The target was a type II toxin-antitoxin system MqsR family toxin from Methylobacteriaceae.

Target sequence: MSEKRKPAYGLERVRAWAVSPAFQVAGSALRTAAELGLSSSEMAAIIGSMQRKHFYKFVTSIHNHREWQDVCHIPSELGVLYVKFRADVVTEFVLLSFKEKGNG

Starting binder sequence: ERRLRYIYVANVKSKEEARAAHLRAVEAADRVVEEFARENGLELGDNWEVVVSLRVVRLPNGISVYIFDFILRR

Modelled complex:
Amino acid sequence: MSEKRKPAYGLERVRAWAVSPAFQVAGSALRTAAELGLSSSEMAAIIGSMQRKHFYKFVTSIHNHREWQDVCHIPSELGVLYVKFRADVVTEFVLLSFKEKGNG
Amino acid sequence: ERRLRYIYVANVKSKEEARAAHLRAVEAADRVVEEFARENGLELGDNWEVVVSLRVVRLPNGISVYIFDFILRR
């Protein structure tokens, strides 16, 4: 009886994408990371080093049930980070959220 | 969908300046995309998603070029 679902996207693909020229983010994710004092390269390094155990769940968009989004909780020097991303036909993935995991 | 490129250039001579320049670049880019959306009647967040690709090119003389490529889509 499984309480957790498998990630929608392959971990190694996501890690490689994060440190590639195709790395692309939602504007809100870029802003929240910058407010934490993190550069784009630091964001990429954090995602590029994440482990399978950091996967938390996947979800679908309310308006697009074919859009799978993986949610990860990644430990960092700034605390545990809430990281969410989806597939994209051009950039392979898009980072949708990058913020402190809080009550938020 | 709508596309927009914004380029921010900063003279960065220290690690502390790099962090400040990065935040200023992001704040400037936010203002640019918000003005673009307003000028075109686009409601960001509710109807239009903003996705960005940021490339940073660091030159030997301490100049950093922040290249923001925005895609606004419904």

All structures and binding effects described here were computed, and only experiments could confirm them.

In trial 1, F70Y ranked far better than the starting design and became the baseline. The starting binder could not be placed reliably on the target, whereas the mutant could. Yet the binder's Tyr70, on its third strand, made no lasting contact with the target. The added hydroxyl may have acted through the binder's own fold, but the contacts did not explain the gain.

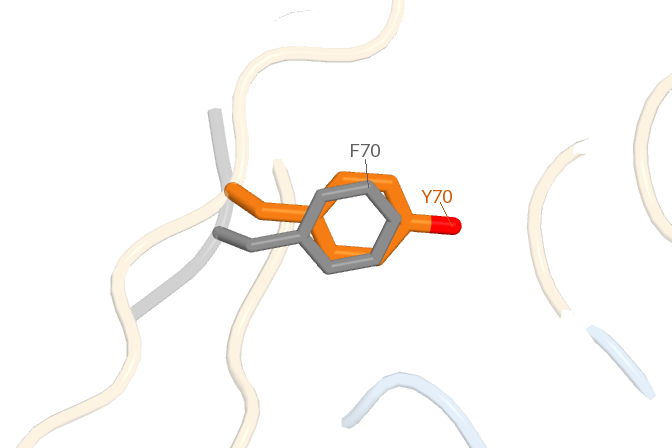
F70Y is shown with no target residue near enough to draw, in close-up colours of gray for the old side chain, orange for the new and blue for the target. Throughout, dashed lines are the polar contacts of just the one model drawn; the text counts only contacts that most of the models share.

Trial 2, V52T+R73Y, was a much poorer predicted binder, with no dependable binding mode. In the baseline, Val52 on the binder's second strand formed a backbone hydrogen bond with target Val25 and rested against target Val25 and Leu30. Binder Arg73, on the third strand, formed a salt bridge with target Asp88, despite lying near the like charge of target Arg86. Threonine put a hydroxyl at a hydrophobic site and tyrosine removed a charge, so either could have been responsible.

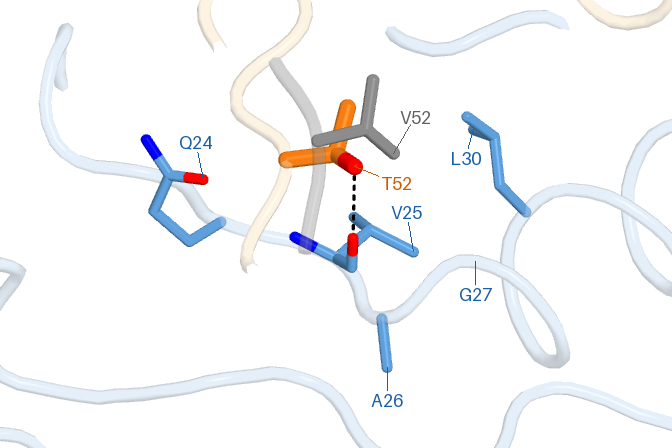
V52T is shown with target Gln24 through Gly27 and Leu30.

L23Q+D30E+V51A+S53N, in trial 3, also ranked far worse and left the binder's position uncertain. On the binder's first helix, Leu23 had lain against target Ala34 and Glu35, and Asp30 had paired with target Arg31. On its second strand, Val51 had touched target Gln24 and Val25, and Ser53 had hydrogen-bonded to the backbone of target Phe23. Losing hydrophobic surface at positions 23 and 51 was a plausible cause, though no mutation was tested alone.

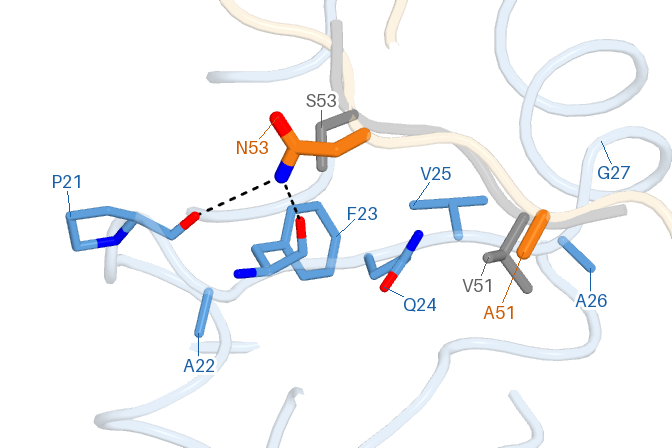
V51A and S53N are shown with target Pro21 through Gly27.

In trial 4, V52W alone was predicted to impair binding severely, and no reliable complex emerged. The indole was probably too large for the space valine filled against target Val25 and Leu30. Crowding there could also have pushed apart the hydrogen-bonded backbones of the two proteins.

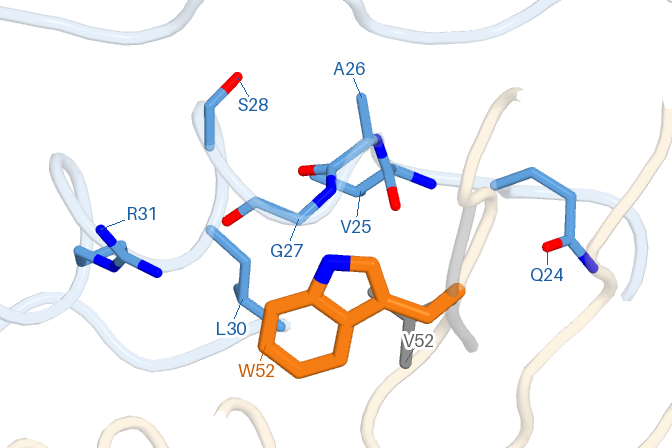
V52W is shown with target Gln24 through Ser28, Leu30 and Arg31.

Trial 5, V51I+I63R, was predicted to bind more tightly and was carried forward. Where the binder's Val51 had touched target Gln24 and Val25, Ile51 touched Gln24 and Val94. Its extra carbon offered more hydrophobic reach while keeping the branched shape that suits a strand. Binder position 63 had no persistent target contact as either isoleucine or arginine. Ile51 was thus the likelier contributor, although the pair was not separated.

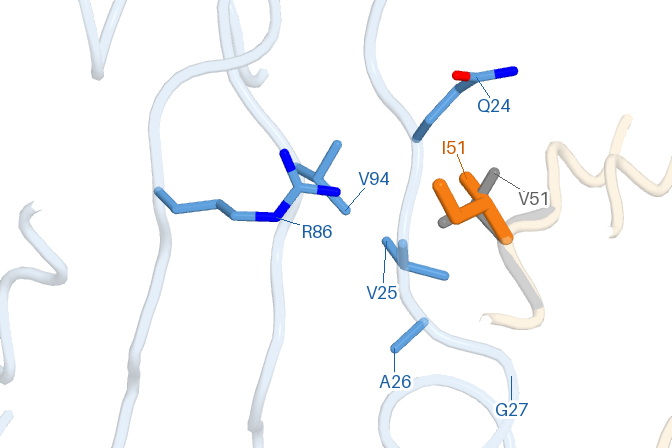
V51I is shown with target Gln24 through Gly27, Arg86 and Val94.

With V52A in trial 6, the design ranked far worse. The binder's Ala52 kept the backbone hydrogen bond to target Val25 but lost the side-chain contacts with Val25 and Leu30. Binder His22 also lost its hydrogen bond to the backbone of target Leu38. Backbone pairing was apparently not enough: with alanine and tryptophan both scoring poorly, the site seemed to need a nonpolar group of about valine's size.

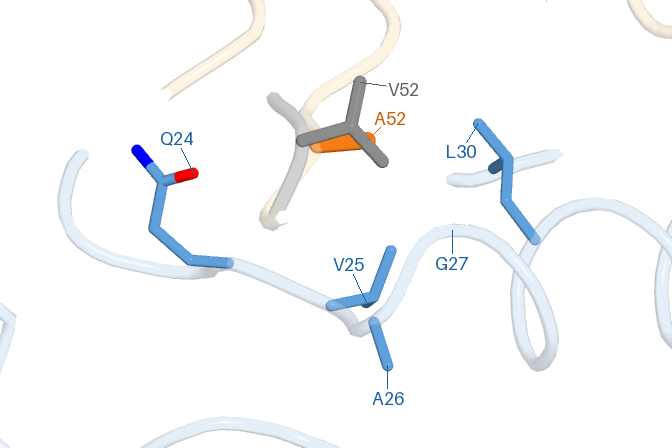
V52A is shown with target Gln24 through Gly27 and Leu30.

Trial 7 combined L23N+V26W+I71R+R73K and was predicted to bind far more weakly, without a well-defined complex. The binder's Val26 had nestled against target Leu30, Arg31 and Ala34, where tryptophan probably lacked room. Asparagine made the neighbouring Leu23 site polar. On the binder's third strand, Ile71 had only grazed target Gln24, and lysine kept the charge that Arg73 had presented to target Asp88. The helix mutations looked the more disruptive, but this was an inference.

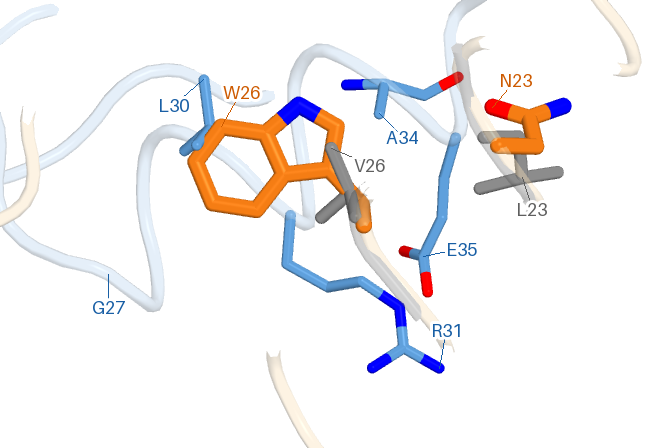
V26W and L23N, laid onto the earlier design's pose, are shown with target Gly27, Leu30, Arg31, Ala34 and Glu35.

V26D+D30E ranked far worse in trial 8, and the binder again had no clear placement. Glutamate at binder position 30 preserved the charge that paired with target Arg31. Aspartate at position 26, however, brought a carboxylate to the nonpolar surface of target Leu30 and Ala34. Burying a charge is costly, which made V26D the stronger suspect.

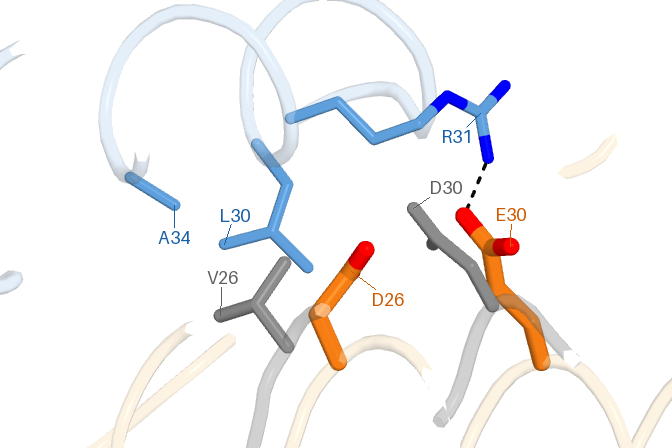
V26D and D30E are shown with target Leu30, Arg31 and Ala34.

Trial 9, E49Y+S53T+L54Q+R73G, gave a much poorer predicted binder. The binder's Glu49 had formed a salt bridge with target Arg86, and its Arg73 one with target Asp88. Neither Tyr49 nor Gly73 held any lasting contact. Binder Thr53 kept the hydrogen bond to target Gln24 that serine made in this baseline. Binder Leu54 had touched target Leu30 and Ser40, while Gln54 stayed against Leu30 and hydrogen-bonded to the Ser40 backbone. Although binder Ile51 gained contact with target Val25, the lost charge pairs probably counted for more.

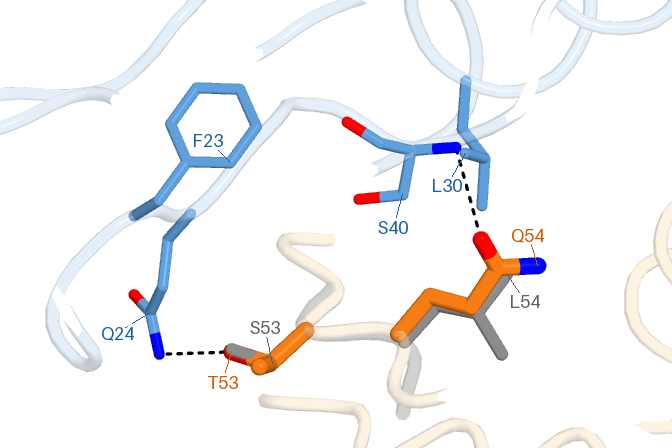
L54Q and S53T are shown with target Phe23, Gln24, Leu30 and Ser40.

In trial 10, the single mutation V26I was predicted to impair binding greatly. The binder's Ile26 still met target Leu30 and Arg31 but no longer Ala34. Binder His22 lost both its hydrogen bond to the target Leu38 backbone and its contact with Ser39. This suggested a fit so close that one extra carbon shifted the binder's helix away from the target.

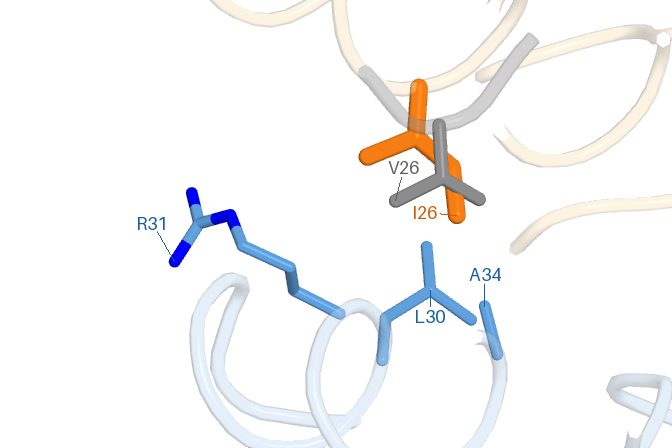
V26I is shown with target Leu30, Arg31 and Ala34.

Y6F+H22Y+D30E+L54Q ranked better in trial 11 and became the baseline. The binder's Tyr22 lay against target Ala34 and Ser39, as histidine had, but without the hydrogen bond to Leu38. The longer Glu30 of the binder kept the salt bridge with target Arg31 and also rested along that side chain. Binder Gln54 retained contact with target Leu30 and Ser40, and its backbone hydrogen-bonded to Ser40. Binder position 6 stayed out of steady contact, and binder Val26 lost touch with target Leu30.

No one mutation could be credited. D30E and L54Q had both appeared in poorer designs, so their presence here suggested that the accompanying mutations had caused those losses.

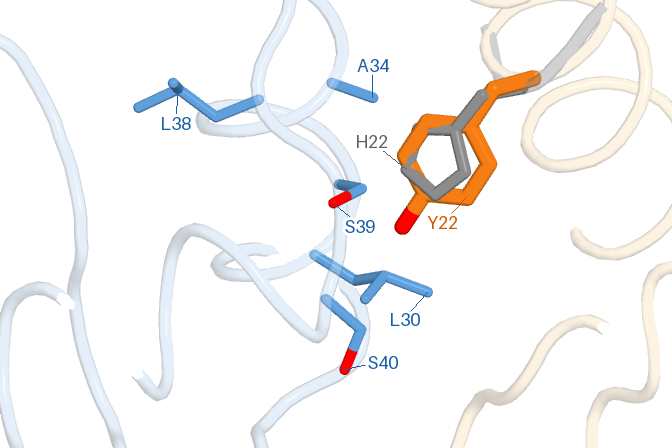
H22Y is shown with target Leu30, Ala34, Leu38, Ser39 and Ser40.

Trial 12, R19Q+I51M, ranked about the same and was not kept. On the binder's first helix, Gln19 touched target Gly37 as arginine had, and added a hydrogen bond to its backbone. Binder Met51 reproduced isoleucine's contacts with target Gln24 and Val94. The new hydrogen bond brought no evident net benefit, perhaps because such bonds must compete with water.

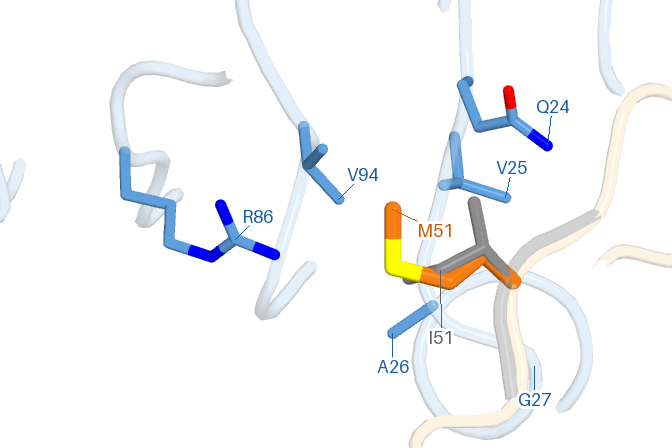
I51M is shown with target Gln24 through Gly27, Arg86 and Val94.

In trial 13, V50F+I51Y was predicted to bind more weakly. The binder's Phe50 kept valine's backbone hydrogen bond with target Gly27 and added packing there. Binder Tyr51 spread over target Gln24, Val25, Ala26 and Val94 and hydrogen-bonded to Arg86, while binder Ser53 gained a bond to the target Phe23 backbone. However, the salt bridge between binder Glu49 and target Arg86 disappeared. Tyrosine may have competed for that arginine, at a cost the broader contact did not repay.

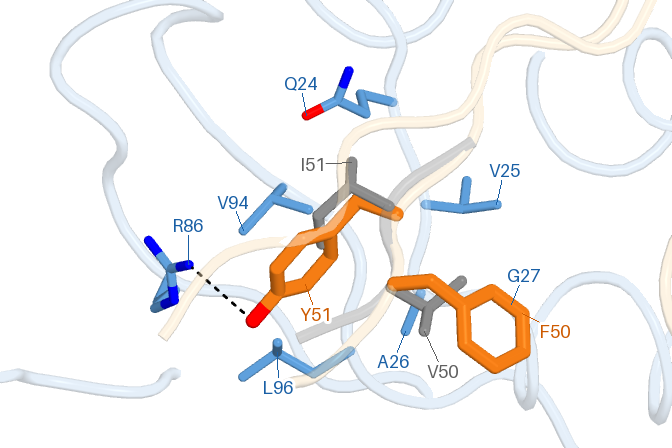
I51Y and V50F are shown with target Gln24 through Gly27, Arg86, Val94 and Leu96.

E27R+I51L left predicted binding essentially unchanged in trial 14, so the baseline stayed. The binder's Glu27 had formed a salt bridge with target Arg31, whereas Arg27 only brushed Arg31 and Glu35. Binder Leu51 maintained the contacts with target Gln24 and Val94, and binder Ser53 again bonded to the target Phe23 backbone. The charge reversal may have been tolerated because binder Glu30 remained available to pair with Arg31.

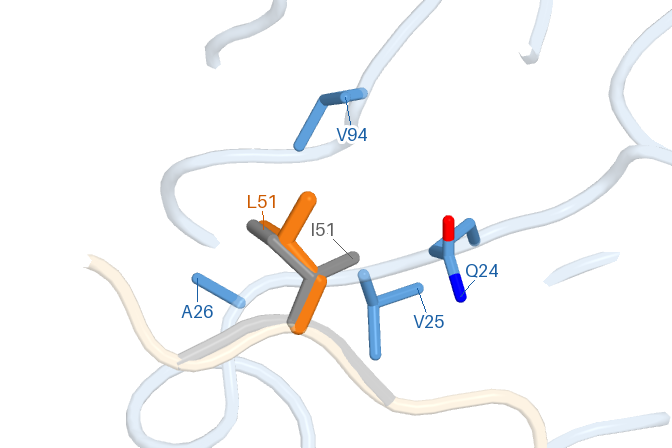
I51L is shown with target Gln24, Val25, Ala26 and Val94.

Trial 15, E30I+R73Y, ranked far worse and produced no trustworthy complex. It removed the binder charges facing target Arg31 and Asp88, and neither isoleucine nor tyrosine could replace an ion pair. Set beside the previous trial, this hinted that binder Glu30 mattered more than Glu27, although R73Y could also have explained the drop.

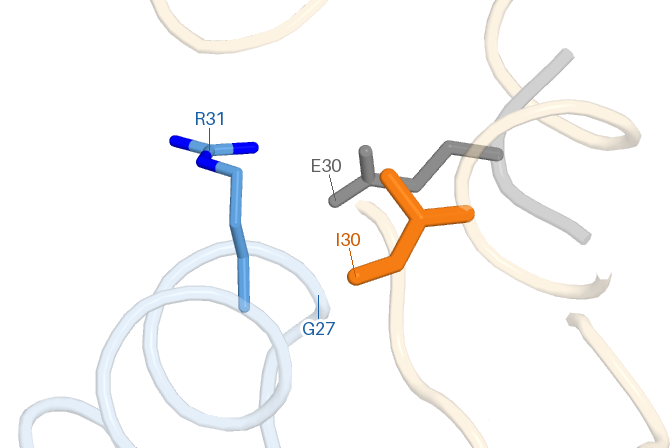
E30I is shown with target Gly27 and Arg31.

F68M, in trial 16, ranked level with the baseline and was not adopted. Phe68, on the binder's third strand, had rested on target Leu30, which methionine hardly reached. Binder Val26 regained contact with that leucine, binder Ser53 settled against target Gln24, and binder Gln54 bonded to the target Ser40 backbone. Meanwhile, binder Ile51, Val52 and Gln54 lost packing against target Val94, Val25 and Leu30, respectively. These shifts apparently balanced, suggesting that the aromatic ring was not essential.

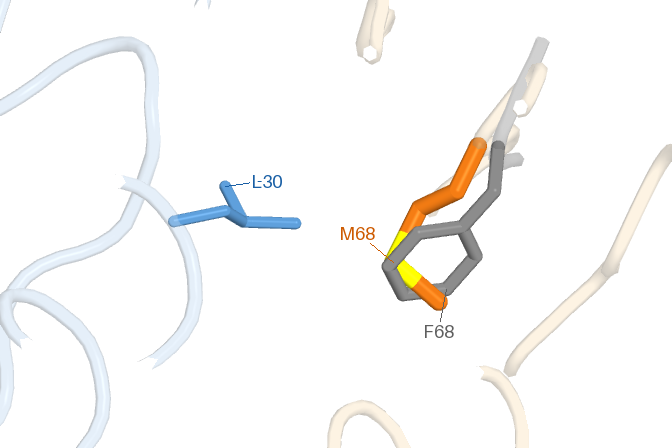
F68M is shown with target Leu30.

Trial 17, E30Q+E49A+F68L+R73I, was predicted to bind much more weakly, and its binding mode was unresolved. It neutralized the binder side chains that had paired with target Arg31, Arg86 and Asp88. Glutamine kept the shape of Glu30 but not its charge. Since binder position 68 had already accepted a non-aromatic residue, the missing salt bridges seemed a likelier cause than F68L.

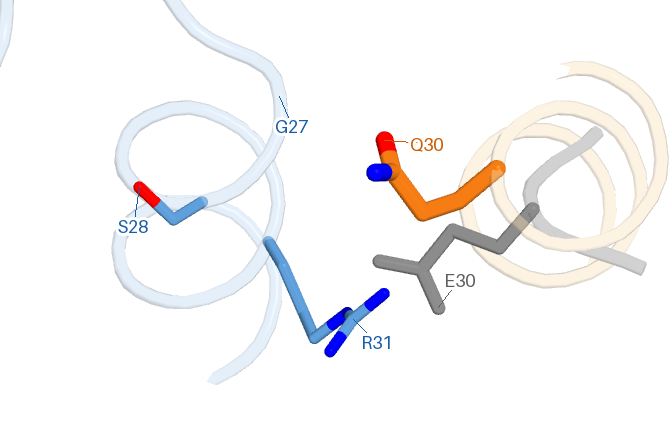
E30Q is shown with target Gly27, Ser28 and Arg31.

With L23I+E27S+E49L+I51R, trial 18 yielded a far poorer predicted binder that could not be positioned with confidence. Binder Glu27 and Glu49 gave up the charges facing target Arg31 and Arg86. Arginine at binder position 51 put a positive charge at the target Val94 contact, close to Arg86, where repulsion was plausible. Isoleucine also reshaped the binder side chain facing target Ala34 and Glu35. The individual effects could not be separated.

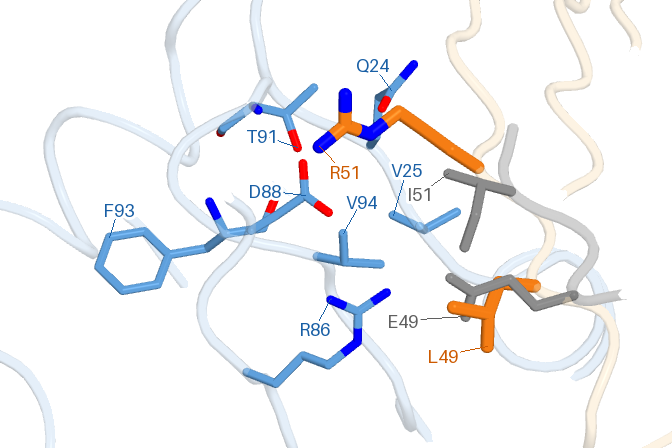
I51R and E49L, laid onto the earlier design's pose, are shown with target Gln24, Val25, Arg86, Asp88, Thr91, Phe93 and Val94.

In trial 19, E30R+E49D+V52A+I71V ranked far worse, with no reliable placement on the target. V52A had already been very unfavorable alone, when it lost the packing against target Val25 and Leu30. Here the binder also turned a positive charge toward target Arg31 and shortened the acid reaching for target Arg86. Trimming binder Ile71, which merely skimmed target Gln24, probably mattered least.

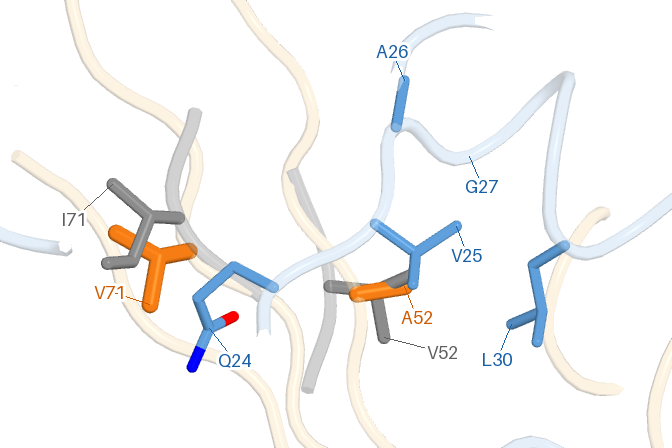
V52A and I71V are shown with target Gln24 through Gly27 and Leu30.

The best design overall came from trial 11 and carried Y6F+H22Y+D30E+V51I+L54Q+I63R+F70Y. It ranked far better than the start and had a confidently predicted interface.

Final binder sequence: ERRLRFIYVANVKSKEEARAAYLRAVEAAERVVEEFARENGLELGDNWEVIVSQRVVRLPNGRSVYIFDYILRR

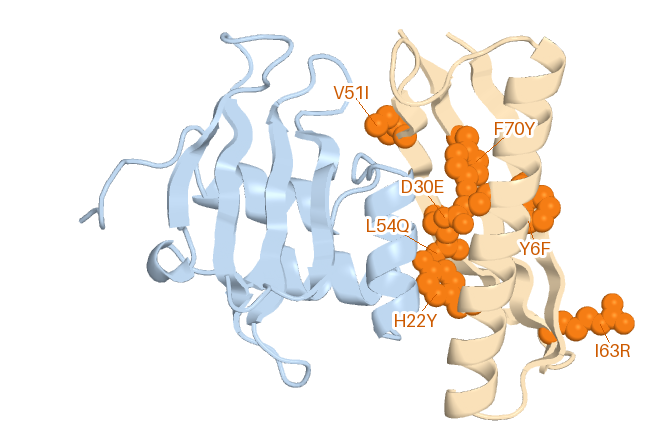
The whole final complex is shown with the target pale blue, the binder pale orange and the side chains that differ from the start as orange spheres.

Overall, the predictions favored a binder whose second strand paired with the target backbone, through Val50 to target Gly27 and Val52 to target Val25, with a helix lying against target Arg31 and Ala34. Valine was the preferred side chain at binder positions 52 and 26, where every replacement tried came in a far poorer design. Binder position 51 suited a medium-sized hydrophobic residue (isoleucine, leucine or methionine) against target Gln24 and Val94. The best design also placed Tyr22 and Leu23 by target Ala34, and Gln54 and Phe68 by target Leu30, and it kept Tyr70, whose large benefit remained unexplained.

The favored charges were acids at binder positions 30 and 49, facing target Arg31 and Arg86, and arginine at 73, facing target Asp88, though this evidence came only from combined mutations. Binder positions 19, 27 and 68 appeared more forgiving. The predictions argued against resizing either key valine, putting polar or charged groups at the close hydrophobic contacts, and trading the favored salt bridges for bulkier packing.